User: One tyrosine in a helix of this LytTr DNA-binding domain-containing protein from Bacteroidota sits against an antibody Fv. How is it held?

Target sequence: MTHIRLPGYESPVLINSILWMEGEANYTRIHHVDGCVSLVTKPLNYFTSFAGLVRVHRSAIVNSVYVHRLAYTKGRWGWVYLVNGKVVAVSRTYLPLLISLFPHGPIEEAM

Starting Fv, heavy chain (HC) and light chain (LC), each numbered sequentially: VH: EVQLVESGGGLVQPGGSLRLSCAASGFTFSDSEMHWVRQAPGKGLEWVASIDVEDDDISYADSVKGRFTISADTSKNTAYLQMNSLRAEDTAVYYCARDGEFDIGSGARIYIIAYWGQGTLVTVSS VL: DIQMTQSPSSLSASVGDRVTITCRASQSIIFFLAWYQQKPGKAPKLLIYSASSLQSGVPSRFSGSRSGTDFTLTISSLQPEDFATYYCQQNYDLLTFGQGTKVEIK

Backbone model:
């Protein structure tokens, strides 16, 4: 619940429409489930307060409802597989929290 | 253990006002998303309004915007629906409802209405 | 607003029949679809969430499926207690219910 309202933007962003987000300096690219990309002039950490949006990398947030699989090498590297086939890297800092958020999904050790 | 009890329904004339209450227990009210859903006699379910109690993030159906106001009082664990400028088509049983939290198979959670009160009847008639 | 078109509006069936109810969303709602059962004078009861996930305590004869924007509730072998009205509900953007399907005994 369900919308992010951004000052100076006419259209609020529906959280369910967000597949994942990519940070570049002071702006964020919002990758939508329909394939559209929205550019907003907010840094990625602005979006970490919204439920369901999970930081996985210093430059990436994913919508947790669209994660279908998490894979990792022991103790270092991880990858989140999204429902559309997109793969997003998980940094070492965020990997333990990610593992705790998906206790029921298959966790694959990458070779 | 989740309990939702609506009150405040009754007979009111067109153009009148009514305030519905939903007394809640058995859960952490401040973490909840609460809803009002109505059902006209012999008709289907119609969503009316929602409030995220923690954030005060409020949404309304187009049919009630500008006439109805949803609110919550965390000190009383109670949600409200203030209904103004009532019309005959507002005649319905009004349900208070609350989201449950559901695991979609991966461990990710979504929120779906899972708890309903008994409903309170509002009749708008001259 | 996202419209949910539910069909049929009513059906008659015998105990033991396979019953299928459909909902069509006016746009993509991904898997954000729930099914409810309602008996006269009672509040609705959640059956299926997330298009296909069975709520706890709901008999396994109920199942849900999705194909694009078309969603189906199936009762594999209708029981006497299943005579009720069924609603689909999307929660992708706001909340919208289908018009309902009344299942009656033949």
């Amino acid at each position: 619940m369900t919308h992010i309202r951004l000052p100076g933007y006419e259209s609020p962003v529906l959280i369910n429409s967000i597949l994942w987000m990519e940070g570049e300096a002071n702006y964020t690219r919002i990758h939508h489930v329909d394939g559209c990309v929205s550019l907003v002039t907010k840094p990625l950490n602005y979006f970490t307060s919204f439920a369901g949006l999970v930081r996985v990398h210093r430059s990436a947030i994913v919508n947790s409802v669209y994660v279908h699989r998490l894979a990792y090498t022991k103790g270092r590297w991880g990858w989140v597989y999204l429902v559309n086939g997109k793969v997003v890297a998980v940094s070492r800092t965020y990997l333990p929290l990610l593992i705790s958020l998906f206790p029921h999904g298959p966790i694959e050790e990458a070779m | 253990e989740v309990q939702l009890v609506e009150s405040g329904g009754g007979l009111v004339q067109p153009g009148g006002s009514l305030r519905l209450s939903c007394a809640a227990s058995g859960f952490t009210f401040s973490d909840s998303e609460m809803h009002w859903v109505r059902q006209a006699p012999g008709k289907g379910l119609e969503w009316v309004a929602s409030i995220d109690v923690e954030d005060d993030d409020i949404s309304y159906a187009d049919s009630v915007k500008g006439r109805f106001t949803i609110s919550a009082d965390t000190s009383k664990n109670t949600a409200y629906l203030q209904m103004n400028s009532l019309r005959a088509e507002d005649t319905a049983v009004y349900y208070c409802a609350r989201d449950g939290e559901f695991d979609i198979g991966s461990g990710a959670r979504i929120y779906i209405i899972a708890y309903w009160g008994q409903g309170t009847l509002v009749t708008v008639s001259s | 607003d996202i419209q949910m078109t539910q069909s049929p509006s009513s059906l008659s069936a015998s105990v033991g029949d396979r019953v299928t109810i459909t909902c069509r969303a006016s746009q993509s709602i991904i898997f954000f679809l729930a099914w409810y059962q309602q008996k006269p004078g009672k509040a609705p009861k959640l059956l299926i969430y997330s298009a296909s996930s069975l709520q706890s305590g709901v008999p396994s004869r109920f199942s849900g499926s999705r194909s694009g924007t078309d969603f189906t509730l199936t009762i594999s072998s209708l029981q006497p207690e299943d005579f009720a009205t069924y609603y689909c509900q999307q929660n992708y953007d706001l909340l919208t219910f289908g018009q309902g399907t009344k299942v009656e005994i033949k």

Expert: All structures and binding outcomes here come from computation, not experiment. The tyrosine is target Y66, covered by LC I30, F31 and F32 of CDR-L1. CDR-L3 meets target L14 and N16, while CDR-H3 reaches target S64, V65 and G105. Each variant is compared with the template, the best design so far.

User: What does HC G105N+G107H do in CDR-H3?

Expert: It is expected to reduce affinity sharply. In the template, HC G105 grazes target H104 and G105, and HC G107 grazes target L101. The variant has no reliable pose; the loop may need glycine's small size or flexibility.

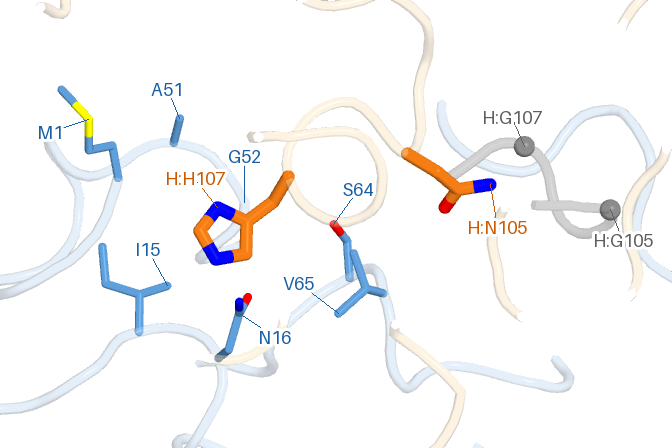
HC G105N+G107H overlaid on the template pose near target N16, S64 and V65, with old side chains gray, new ones orange and target residues blue. The close-ups each come from a single predicted structure, whose polar contacts are dashed; the text counts only contacts that most of the models share.

User: And HC E33V with LC F32N?

Expert: The pair is expected to reduce affinity greatly. HC E33, in CDR-H1, only brushes target M1, but LC F32 rests against target N16 and Y66. Small, polar asparagine probably cannot replace that ring, though no dependable pose emerges to show it.

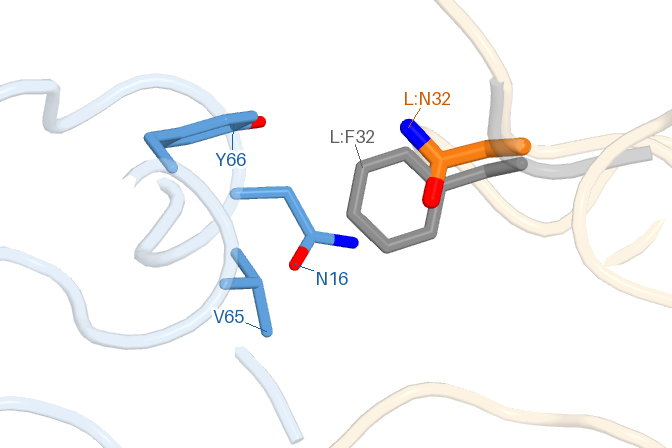
LC F32N overlaid on the template pose beside target N16, V65 and Y66.

User: How about HC G105S with LC N91T?

Expert: This is expected to reduce affinity substantially, and the pose is uncertain. LC N91 hydrogen-bonds through its backbone to target N16. Threonine retains those backbone atoms, so either new side chain may instead disturb its loop's shape.

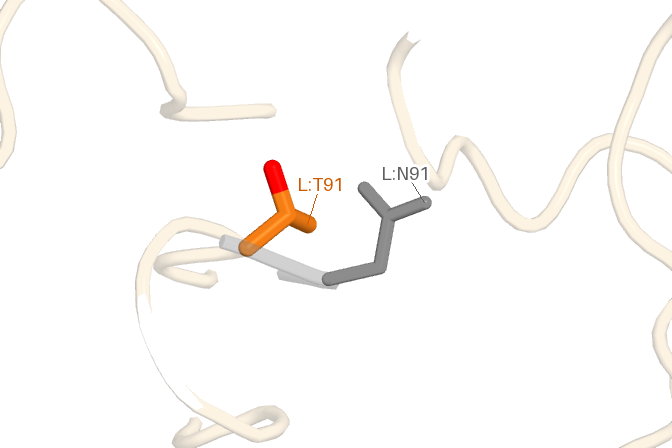
LC N91T, with no target residue close enough to draw.

User: What about HC D57G with LC F32Y?

Expert: Together they are expected to reduce affinity markedly, leaving no trustworthy pose. Glycine removes a CDR-H2 side chain that skims target M1, T2 and H3. Tyrosine keeps the LC ring but adds a hydroxyl that may fit poorly by target N16 and Y66.

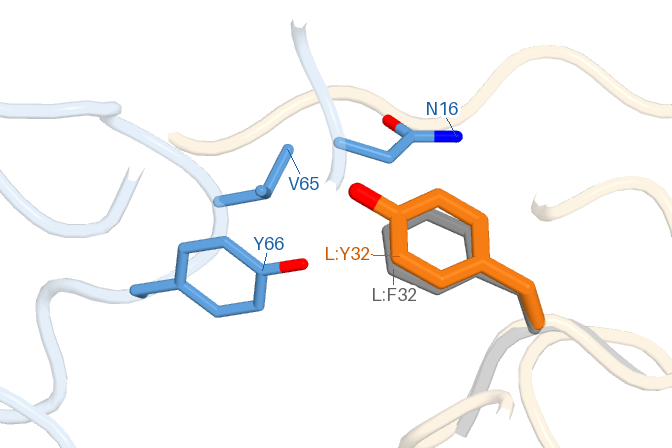
LC F32Y overlaid on the template pose near target N16, V65 and Y66.

User: How does HC D52G+I110M fare?

Expert: It is expected to reduce affinity heavily. HC D52 lightly touches target M1, and HC I110 does the same with target V65. Such faint contacts do not explain why the variant cannot be placed reliably.

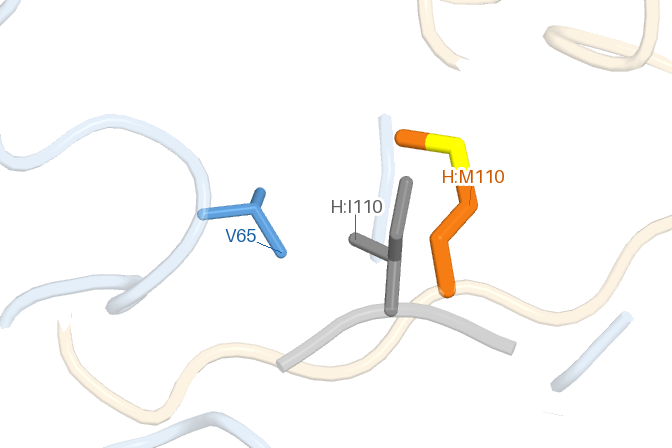
HC I110M beside target V65.

User: And HC S106A+I110G?

Expert: These changes are expected to reduce affinity steeply, with no settled pose. HC S106 forms a backbone-to-backbone hydrogen bond with target G105, which alanine could in principle keep. Glycine at HC 110 removes the side chain near target V65 and might loosen CDR-H3.

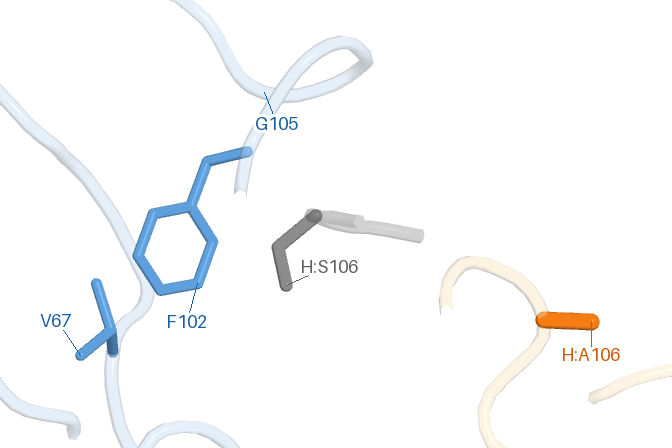
HC S106A overlaid on the template pose near target V67, F102 and G105.

User: What happens with HC D57T and LC D93N?

Expert: They are expected to reduce affinity, though less drastically. Both remove a negative charge, one beside target M1 to H3 and one from a residue resting on target L14. With the pose in doubt, neither can be singled out.

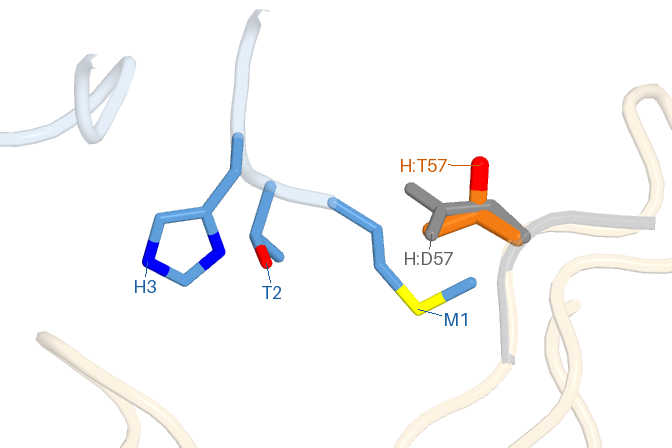
HC D57T overlaid on the template pose beside target M1, T2 and H3.

User: What of HC S106T+A108T?

Expert: The combination is expected to reduce affinity considerably, and its placement is unresolved. HC S106 bonds to the backbone of target G105, while HC A108 nestles against target S64. Threonine adds branched bulk at both, possibly crowding one site.

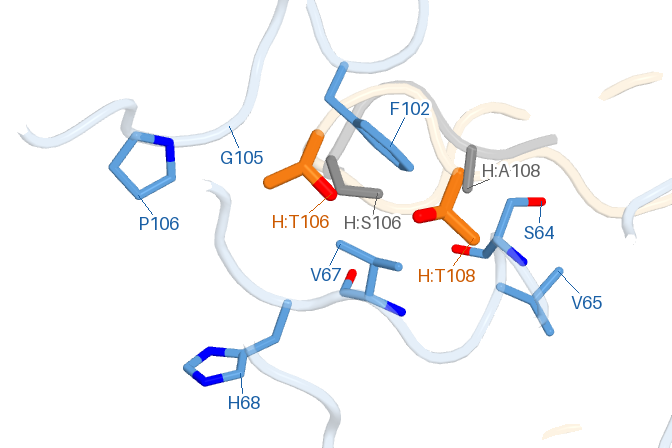
HC S106T+A108T overlaid on the template pose near target S64, V65, G105 and P106.

User: And HC D55S+S106T?

Expert: This variant is expected to enhance affinity, and it becomes the template. HC T106 keeps the backbone bond to target G105 and adds contact with target P106, plausibly through its extra methyl. HC 55, in CDR-H2, makes no lasting contact either way but could act indirectly. Since threonine is tolerated here, HC A108T looks the likelier problem in the previous variant.

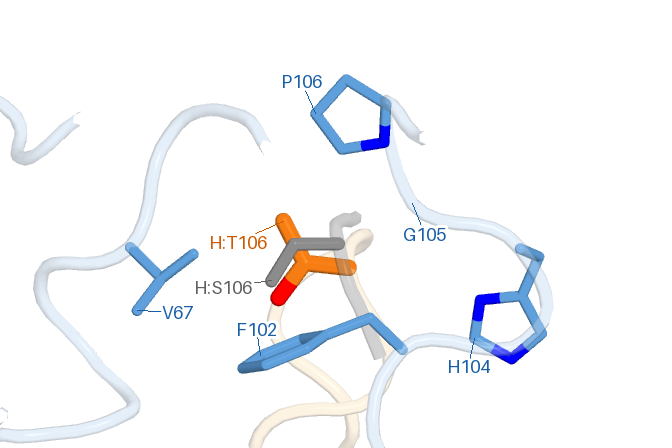
HC S106T near target F102, H104, G105 and P106.

User: On that template, what does HC A108P with LC F32M do?

Expert: It is expected to reduce affinity severely, without a credible pose. HC A108 lies against target S64 and V65, where proline could distort the loop. Methionine stays hydrophobic but lacks the flat face LC F32 offers target N16 and Y66.

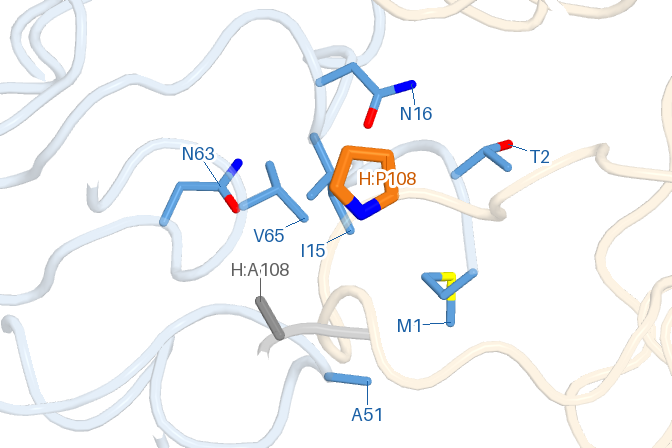
HC A108P overlaid on the template pose near target N16, N63 and V65.

User: What about LC I30F+L94Y?

Expert: The two aromatics are expected to reduce affinity greatly. LC I30 contacts target Y66, and LC L94 just reaches target H3. Larger rings may not fit, although the pose is too uncertain to locate a clash.

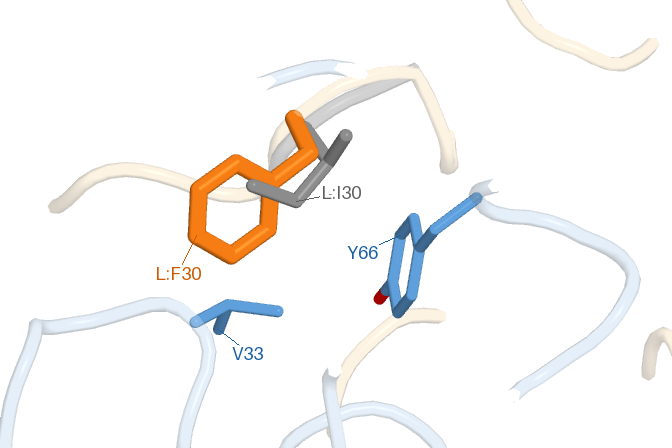
LC I30F overlaid on the template pose beside target V33 and Y66.

User: And HC D103Q with LC F32G?

Expert: This pair is expected to reduce affinity sharply, and no firm pose results. HC D103 hydrogen-bonds to target H104, and neutral, longer glutamine may not reproduce that bond. Glycine strips away the LC ring lying against target N16 and Y66.

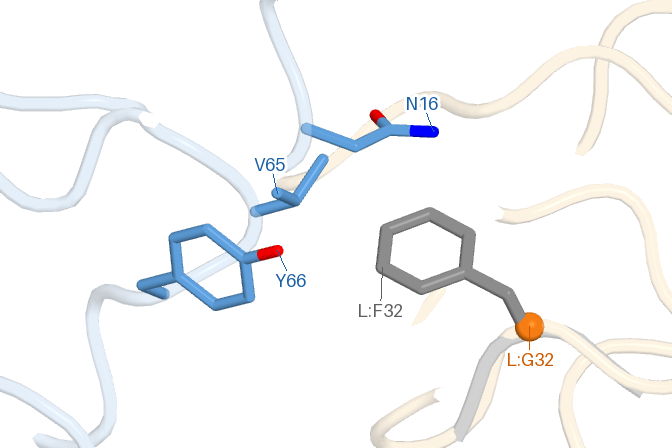
LC F32G overlaid on the template pose near target N16, V65 and Y66.

User: How does HC G105E+I110Q turn out?

Expert: It is expected to reduce affinity substantially. A charged side chain replaces the glycine skirting target H104 and G105, and a polar one replaces the isoleucine near target V65. Either might unsettle CDR-H3, but no reliable pose confirms this.

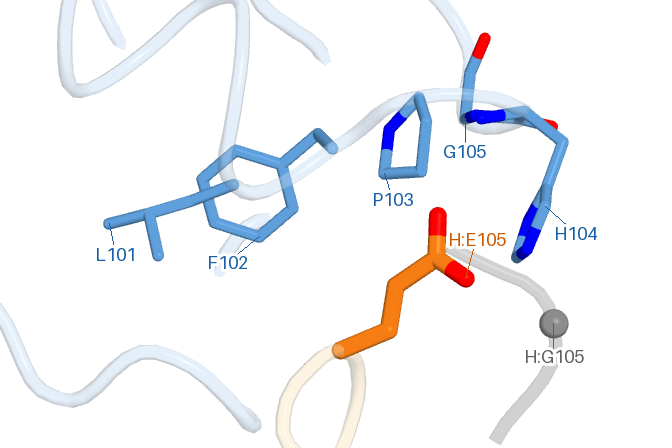
HC G105E overlaid on the template pose near target L101 to G105.

User: What about HC E33M+D57E?

Expert: It is expected to enhance affinity greatly and is the new template. Where HC D57 only skimmed the target's N-terminus, E57 packs against target M1 and T2, hydrogen-bonding to the backbones of T2 and H3 and to the T2 side chain. The extra methylene apparently brings the carboxylate within reach. HC M33 brushes target T2, where E33 had no stable contact, while HC T106 loses its contact with target P106. The new bonds point to HC D57E, but no variant separates the two changes.

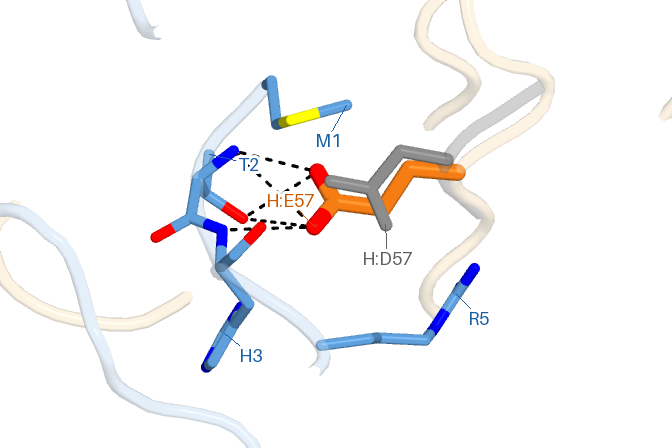
HC D57E beside target M1, T2, H3 and R5.

User: And LC F32Y+D93N?

Expert: These are expected to reduce affinity markedly, and the Fv adopts a different pose. LC Y32 leaves target N16 and Y66 to pack against target T93 and L97 and bond to their backbones. LC N93 leaves target L14, contacting target N45 and hydrogen-bonding to R55. These contacts apparently do not compensate for the original site.

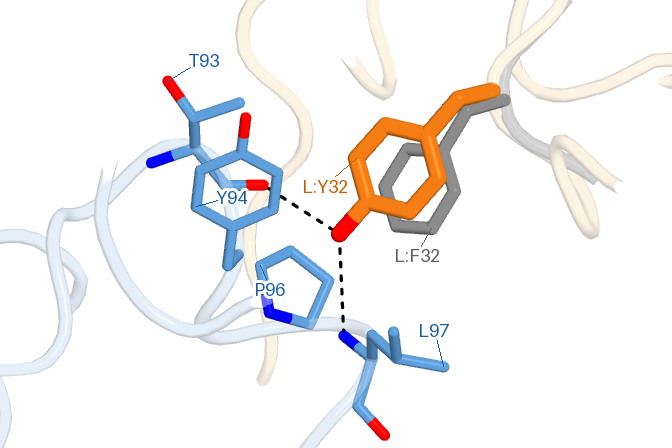
LC F32Y near target T93, Y94, P96 and L97, with the old binder overlaid on the new pose.

User: What does HC I104V with LC F31L do?

Expert: It is expected to reduce affinity considerably. HC I104 covers target V65, and LC F31 covers target V65 and Y66; neither smaller replacement holds a contact. HC E57 gains a hydrogen bond to target H3, but that seems not to offset the lost hydrophobic packing.

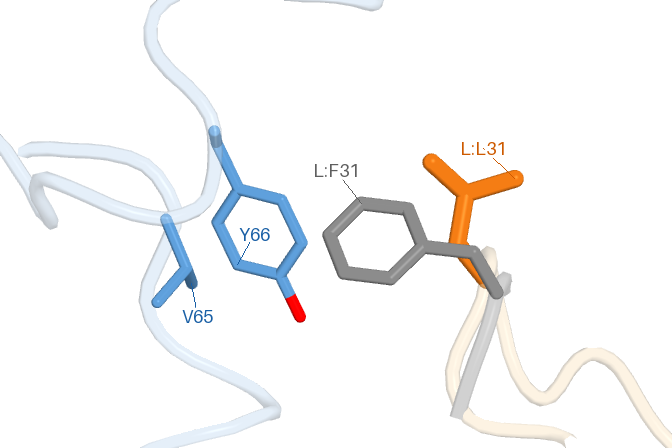
LC F31L beside target V65 and Y66.

User: And HC G105L+I110V?

Expert: This is expected to reduce affinity steeply, with no dependable pose. Leucine adds bulk where glycine grazes target H104 and G105. HC I110 has no lasting target contact in this template, so any effect of valine is probably on the loop itself.

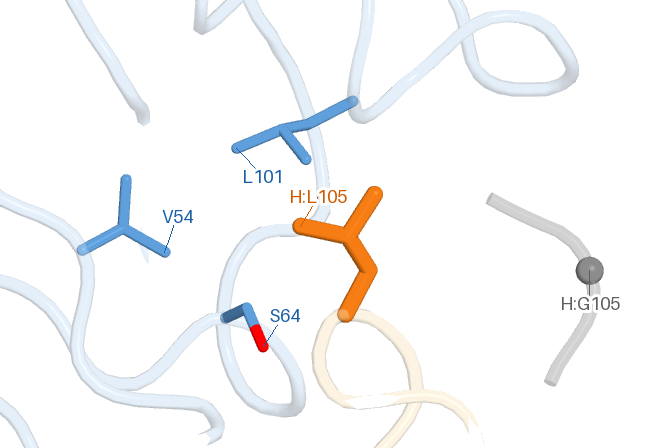
HC G105L overlaid on the template pose near target V54, S64 and L101.

User: Which design is best overall, and what does this target want?

Expert: The best carries HC E33M+D55S+D57E+S106T. It has a confidently modelled interface and is expected to enhance affinity greatly over the start.

Final sequence: VH: EVQLVESGGGLVQPGGSLRLSCAASGFTFSDSMMHWVRQAPGKGLEWVASIDVESDEISYADSVKGRFTISADTSKNTAYLQMNSLRAEDTAVYYCARDGEFDIGTGARIYIIAYWGQGTLVTVSS VL: DIQMTQSPSSLSASVGDRVTITCRASQSIIFFLAWYQQKPGKAPKLLIYSASSLQSGVPSRFSGSRSGTDFTLTISSLQPEDFATYYCQQNYDLLTFGQGTKVEIK

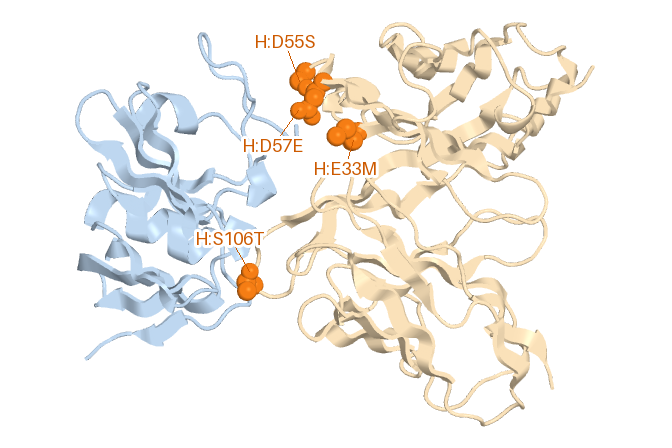
The whole final complex, with the target pale blue, the binder pale orange and side chains differing from the start as orange spheres.

The predictions favor large hydrophobic side chains over target V65 and Y66: isoleucine at HC 104 and LC 30, and phenylalanine at LC 31 and 32. In CDR-L3, they favor keeping LC N91 and Y92, whose backbones bond to target N16, with Y92 and D93 against target L14.

At the target's N-terminus, they favor the reach of glutamate at HC 57, accompanied by HC M33, while HC D52 bonds to the backbone of target M1. In CDR-H3, they favor HC D103 bonding to target H104, HC T106 pairing with the backbone of target G105, and a small HC A108 against target S64.

They disfavor shrinking the hydrophobic cover, adding side chains at HC G105, or replacing LC F32, HC A108 or HC I110, even though HC 105 and 110 make little contact. Because every change comes paired with another, these preferences for individual positions remain inferences.